# Antibody design against an ATP-cone domain-containing protein

The target is an ATP-cone domain-containing protein from Oceanirhabdus: MKVLKRNGSVQDFSIDKVKTSIRNAAEDTHKPITDGDVEILSRGIERRLESLMREEITSNDIFENTLLVLMKYRFYNLAKEYREGAMDR

The starting antibody Fv, numbered sequentially along each chain, is: VH: QVQLLESGGKLVKPGGSLRLSCAASGFTFDDYYTIWIRQAPGKGLEWISYISFLGGIKIYADSLMGRFTISRDNAKNSLYLQMNSLRTEDTAVYYCARGIFGLFFDEDDPEYDVHWGQGTLVTVSS VL: DIVMTQSPLSLPVTPGEPASISCRSSQSLELYPGGYELEWYLQKPGQSPQLLIYLASNRASGVPDRFSGSGSGTDFTLKISRVEAEDAGVYYCMQDLEDPYTFGGGTKVEIK

All structures and binding changes here are computed predictions, with no measurement to confirm them.

## CDR-L1 and the VH loops

Is a design with isoleucine in place of VL Leu31 and threonine in place of VL Tyr32 a better binder than the starting Fv, our reference? No, it is predicted to bind worse. Isoleucine keeps the leucine's packing against the target's Lys72 and Tyr73. The tyrosine lies against both Tyr73 and Phe75 of the target, whereas threonine reaches only Tyr73. Losing the ring may matter, but the two CDR-L1 replacements cannot be judged separately.

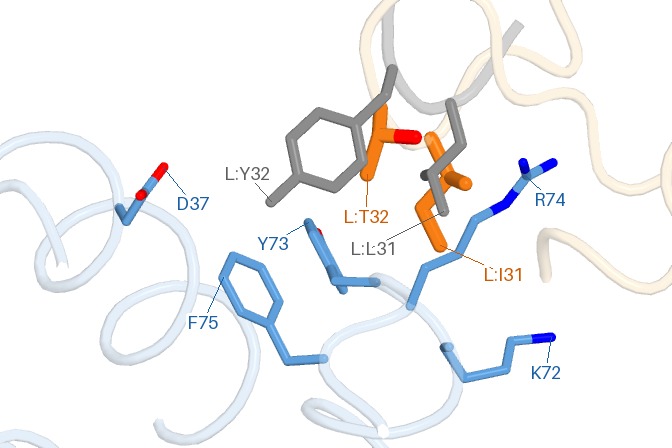
Replacements at VL 31 and 32 beside the target's Lys72, Tyr73 and Phe75, with old side chains gray, new ones orange and target residues blue. Dashes in these pictures mark polar contacts in a single prediction; some don't hold up in repeat predictions, and the text doesn't count them.

Should we consider it a downgrade to put tryptophan in place of VH Asp30, isoleucine in place of VH Leu103 and tyrosine in place of VH Phe104? Yes, a predicted downgrade. In CDR-H1, tryptophan reaches the target's Arg83 and Met87, where aspartate has no steady partner. In CDR-H3, isoleucine preserves packing on the target's Leu67 and Arg83, and tyrosine firms up a faint contact with its Lys80. These contacts do not explain the loss.

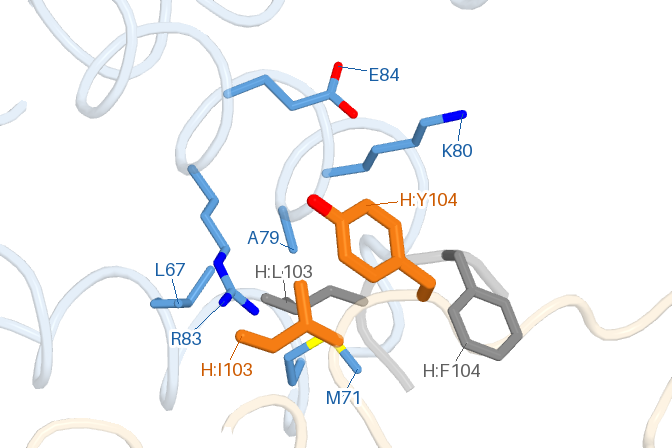
Isoleucine at VH 103 and tyrosine at VH 104 near the target's Leu67, Lys80 and Arg83.

Say we put tyrosine in place of VH Ile57: gain, loss or no real change? A predicted loss. This CDR-H2 isoleucine rests against the target's Glu64, Asn65 and Leu68, while the tyrosine design cannot be placed reliably. The site may suit a compact hydrophobic side chain better than a long ring.

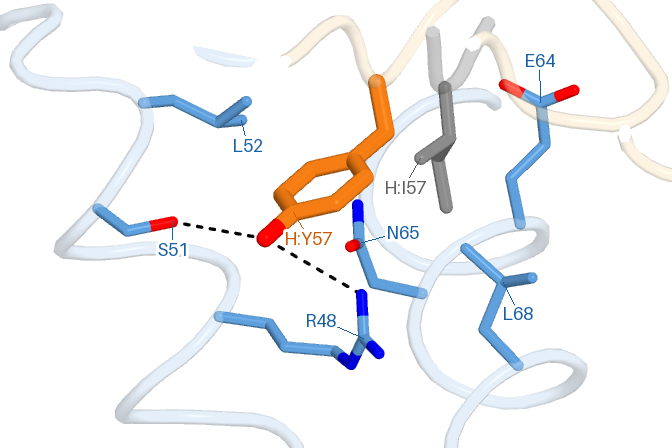
Tyrosine at VH 57 with the target's Glu64, Asn65 and Leu68.

Do serine in place of VH Asp30 and isoleucine in place of VL Gly35 make a better binder? No, predicted binding is about equal, so the reference stays. Neither original residue holds the target steadily. The serine only grazes the target's Arg83, and the isoleucine finds no lasting partner. Elsewhere, VH Tyr112 gains packing on the target's Tyr76, while VL Tyr32 loses its contact with the target's Phe75.

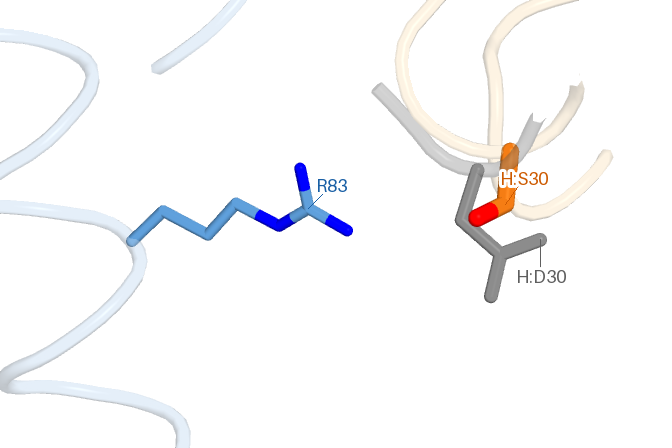
Serine at VH 30 near the target's Arg83.

## CDR-H3 and its neighbouring loops

Is it a downgrade to put serine in place of VH Gly56, serine in place of VH Asp106 and aspartate in place of VH Glu107? No, it is a predicted upgrade and becomes the reference. VH Ser56 keeps the glycine's backbone hydrogen bond to the target's Glu64 and adds packing and a side-chain hydrogen bond, a natural role for a hydroxyl beside a carboxylate.

In CDR-H3, position 106 trades a faint contact with the target's Asn77 for equally faint ones with Tyr76 and Lys80. The salt bridge from position 107 moves from the target's Lys31 to its Lys80. No single replacement can take the credit.

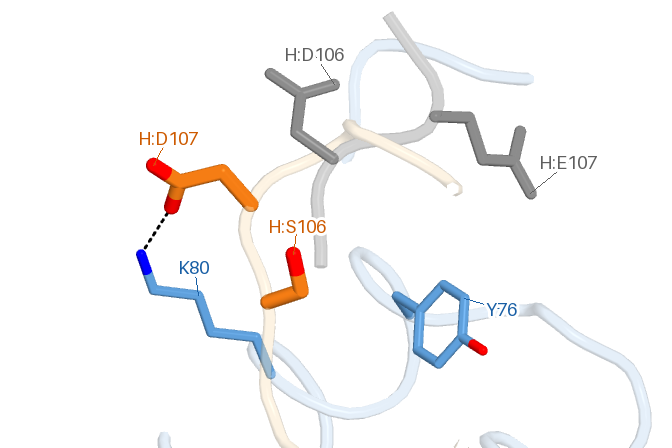
Serine at VH 106 and aspartate at VH 107 near the target's Tyr76 and Lys80, with the two designs superimposed.

What if we put glutamate in place of VL Leu31? The model predicts a large loss. Glutamate forms a salt bridge with the target's Arg47 and still touches Tyr73, but gives up the leucine's packing on Lys72. Contacts also shift farther away: VH Phe104 gains packing on the target's Lys80, for example, while VH Gly55 loses its backbone bond to the target's Glu64. A new charge pair seems a poor exchange for a well-seated hydrophobic side chain.

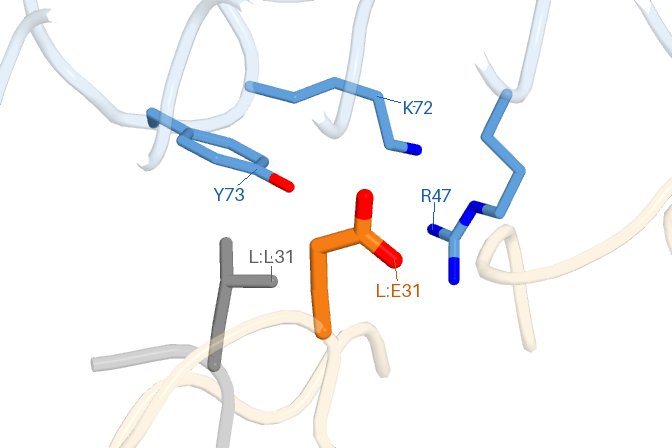
Glutamate at VL 31 with the target's Arg47, Lys72 and Tyr73.

Does tyrosine in place of VH Phe101 make a better binder? Yes, it is predicted to bind better, and we carry it forward. In the reference, this CDR-H3 phenylalanine only skims the target's Arg74. Tyrosine instead packs against the target's Met71 and Lys72, and VL Leu97 gains a backbone hydrogen bond to that lysine. The added hydroxyl has no evident bonding partner, so the benefit probably comes from how the ring sits.

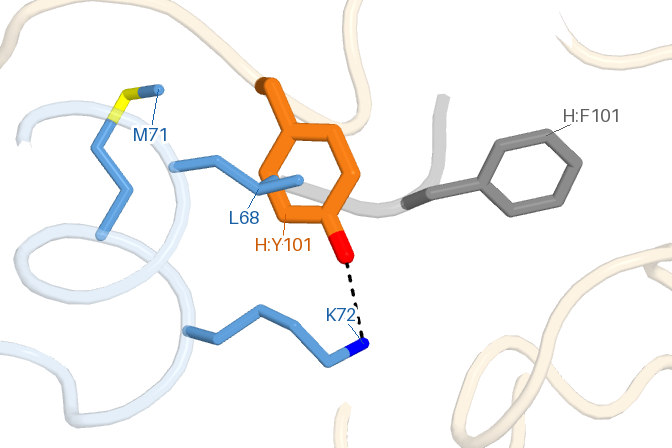
Tyrosine at VH 101 beside the target's Leu68, Met71 and Lys72, with the two designs superimposed.

Would glutamate in place of VH Asp108 be a downgrade? No, it is predicted to be a lateral move, and the reference keeps its aspartate. The charge is unchanged, and the longer side chain merely swaps a glancing contact with the target's Lys31 for one with its Asn77.

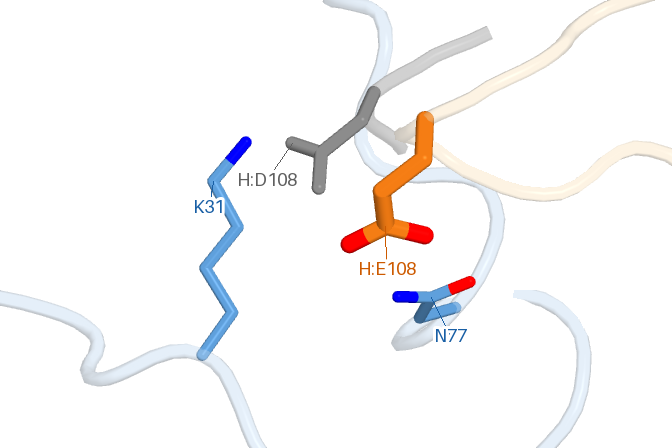
Glutamate at VH 108 near the target's Lys31 and Asn77.

## CDR-H2 and the surface around the target's Glu64

Say we put lysine in place of VH Ser56 and leucine in place of VL Gly35: which way does binding move? It is predicted to fall sharply. The serine packs on the target's Asn60 and Glu64 and hydrogen-bonds to Glu64. Lysine retains only the Glu64 packing, with no salt bridge despite its opposite charge. Next door, VH Gly55 loses its bond to that glutamate and VH Leu54 slips off the target's Phe63.

The VL leucine turns a faint contact with the target's Arg74 into packing, and VH Tyr112 gains a hydrogen bond there. The disturbed CDR-H2 loop is the likelier cause of the loss, though neither replacement is tested alone.

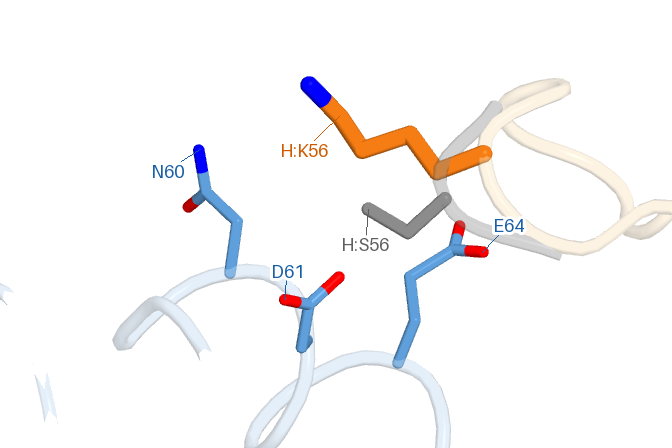
Lysine at VH 56 with the target's Asn60, Asp61 and Glu64.

Is the binder better with proline in place of VH Ile57, methionine in place of VL Leu31 and alanine in place of VL Leu55? No, it is predicted to bind far worse, and no dependable pose emerges. All three original residues pack on the target: VH Ile57 on Glu64, Asn65 and Leu68, VL Leu31 on Lys72 and Tyr73, and VL Leu55 in CDR-L2 on Arg74. Proline constrains the backbone and alanine shortens the reach, but the blame cannot be divided.

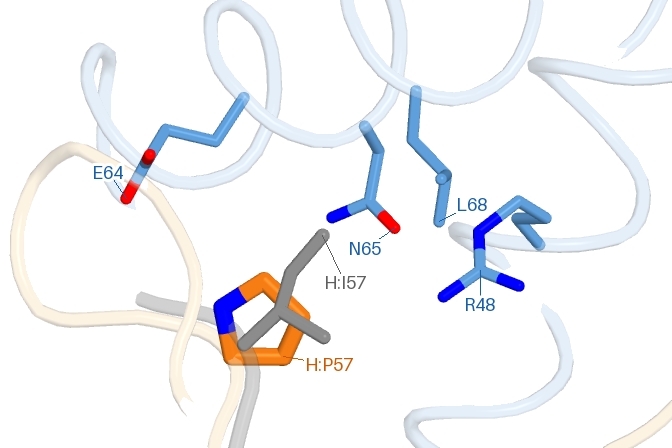
Proline at VH 57 near the target's Glu64, Asn65 and Leu68, with the two designs superimposed.

Should aspartate in place of VH Ser56, serine in place of VH Asp107 and glutamate in place of VL Asp99 count as a downgrade? Yes, a large one in the prediction. The new aspartate hydrogen-bonds to the target's Asn60 and keeps the backbone bond to Glu64, but brings negative charge close to Asp61 and Glu64. Its neighbours VH Phe53, Gly55 and Ile57 all lose contacts.

VH Asp107, which in the current reference hydrogen-bonds to the target's Tyr76 and Asn77, gives way to a serine with no steady contact. In CDR-L3, glutamate turns a faint contact with the target's Arg48 into a salt bridge. Repulsion and lost hydrogen bonds plausibly outweigh that gain.

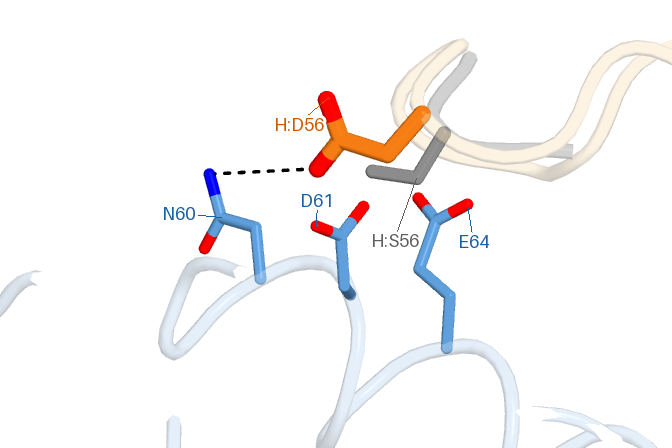
Aspartate at VH 56 with the target's Asn60, Asp61 and Glu64.

Suppose we put lysine in place of VH Ile57: does binding gain, lose or hold? The prediction is a large loss, with no trustworthy pose to inspect. Lysine might pair with the target's Glu64, but it displaces a branched hydrocarbon that also covers the target's Asn65 and Leu68. Together with the tyrosine and proline designs, this suggests that isoleucine's shape and hydrophobicity both matter.

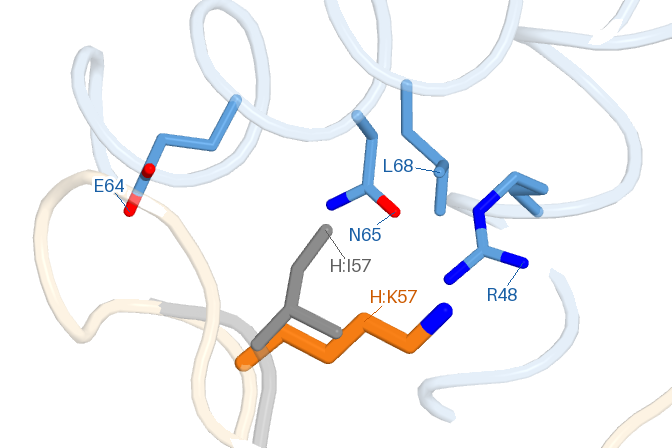
Lysine at VH 57 near the target's Glu64, Asn65 and Leu68, with the two designs superimposed.

## The loops along the target's Leu67 to Lys80

Does methionine in place of VL Leu97 give a better binder? No, predicted binding is about the same, and the leucine stays. This CDR-L3 residue hydrogen-bonds to the target's Lys72 through its backbone, whereas methionine makes only slight contact there. The weaker contact appears to cost little.

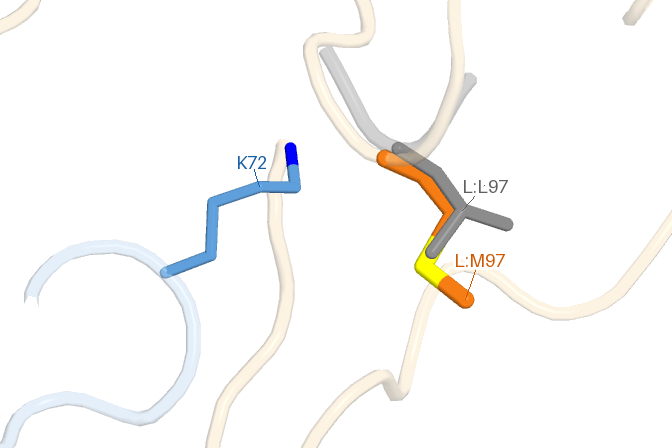
Methionine at VL 97 beside the target's Lys72.

Are alanine in place of VH Phe105 and glutamate in place of VH Asp108 a step down? No, they are a predicted step up, and both join the reference. The phenylalanine only brushes the target's Asn77, while alanine packs on Tyr76 and makes a backbone hydrogen bond to Lys80. VH Leu103 also gains packing on the target's Ala79.

The glutamate again trades a light touch on the target's Lys31 for one on Asn77. Since it makes no real difference alone, alanine is the likely driver, perhaps by letting CDR-H3 settle closer.

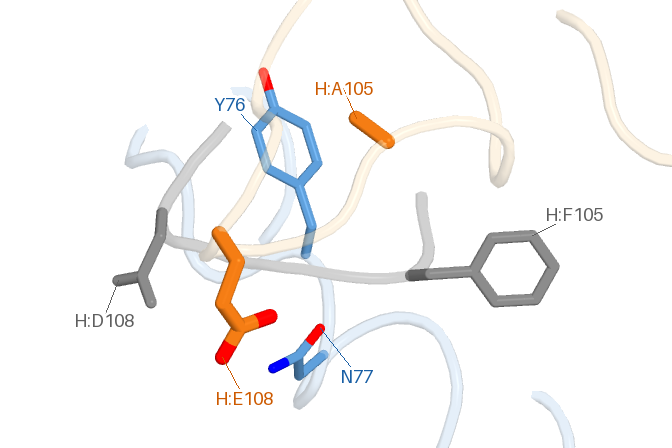
Alanine at VH 105 and glutamate at VH 108 near the target's Tyr76 and Asn77, with the two designs superimposed.

Say we put lysine in place of VH Phe53: what happens to binding? It is predicted to drop steeply. This CDR-H2 phenylalanine packs on the target's Leu67 and Met71 while its backbone bonds to Glu64. The lysine design has no reliable pose, but a charged side chain is probably a poor match for that nonpolar patch.

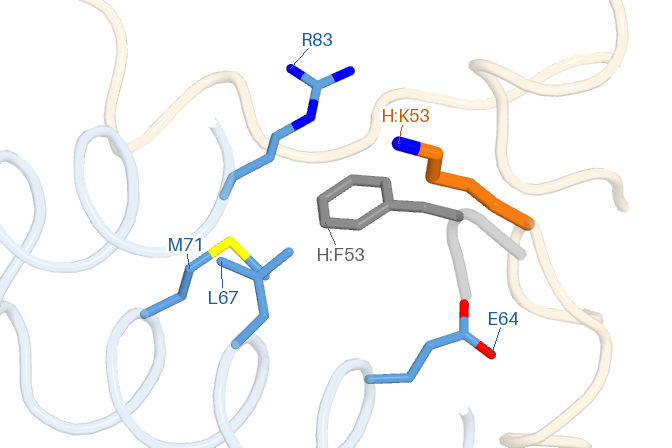
Lysine at VH 53 with the target's Glu64, Leu67 and Met71.

Is the design with histidine in place of VL Glu37 a better binder? Yes, it is predicted to bind better and becomes the reference. The CDR-L1 glutamate forms a salt bridge with the target's Arg74. Histidine gives this up, packing on the target's Lys72 and hydrogen-bonding to its backbone. A ring that both packs and bonds may be worth more here than the charge pair.

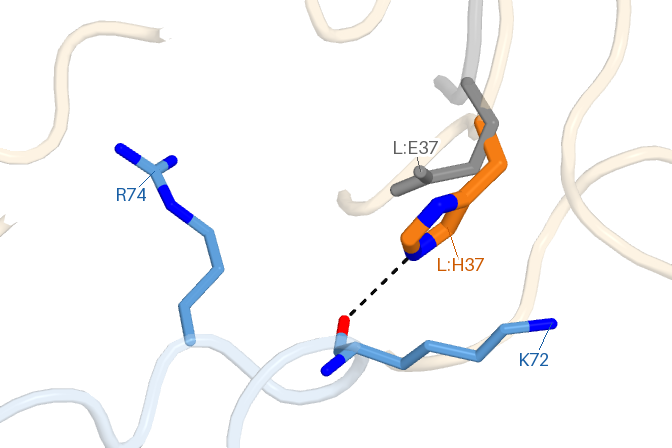
Histidine at VL 37 with the target's Lys72 and Arg74.

## What the target wants from a binder

The best design overall carries VH Ser56, Tyr101, Ala105, Ser106, Asp107 and Glu108, along with VL His37. It is predicted to bind far better than the starting Fv, with a confidently modelled interface.

Its sequence is: VH: QVQLLESGGKLVKPGGSLRLSCAASGFTFDDYYTIWIRQAPGKGLEWISYISFLGSIKIYADSLMGRFTISRDNAKNSLYLQMNSLRTEDTAVYYCARGIYGLFASDEDPEYDVHWGQGTLVTVSS VL: DIVMTQSPLSLPVTPGEPASISCRSSQSLELYPGGYHLEWYLQKPGQSPQLLIYLASNRASGVPDRFSGSGSGTDFTLKISRVEAEDAGVYYCMQDLEDPYTFGGGTKVEIK

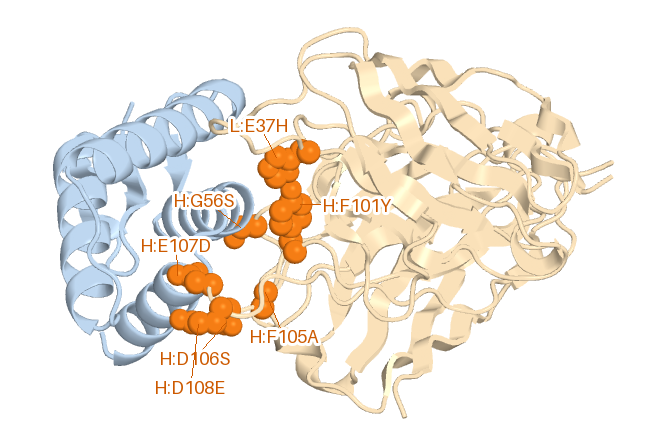
The whole complex, with the target pale blue, the binder pale orange and side chains that differ from the start as orange spheres.

Around the target's Glu64, the predictions favor an intact CDR-H2, with hydrogen bonds from the VH Ser52 and Ser56 hydroxyls and the backbone between them. Position 56 seems to need a small, neutral side chain. VH Phe53 and Ile57 supply hydrophobic cover for the target's Leu67, Leu68 and Met71.

Along the target's Met71 to Arg74, the predictions favor close packing from tyrosine at VH 101 and histidine at VL 37, with the leucines at VL 31 and 55 retained. Toward the target's Tyr76, Asn77 and Lys80, they favor a small residue at VH 105 and a hydrogen-bonding aspartate at VH 107, although the evidence for both comes from combined replacements.

The predictions argue against charge at VH 53, 56 or 57 and at VL 31, and against a bulky ring at VH 57. They also discourage trading established packing and hydrogen bonds for a new salt bridge.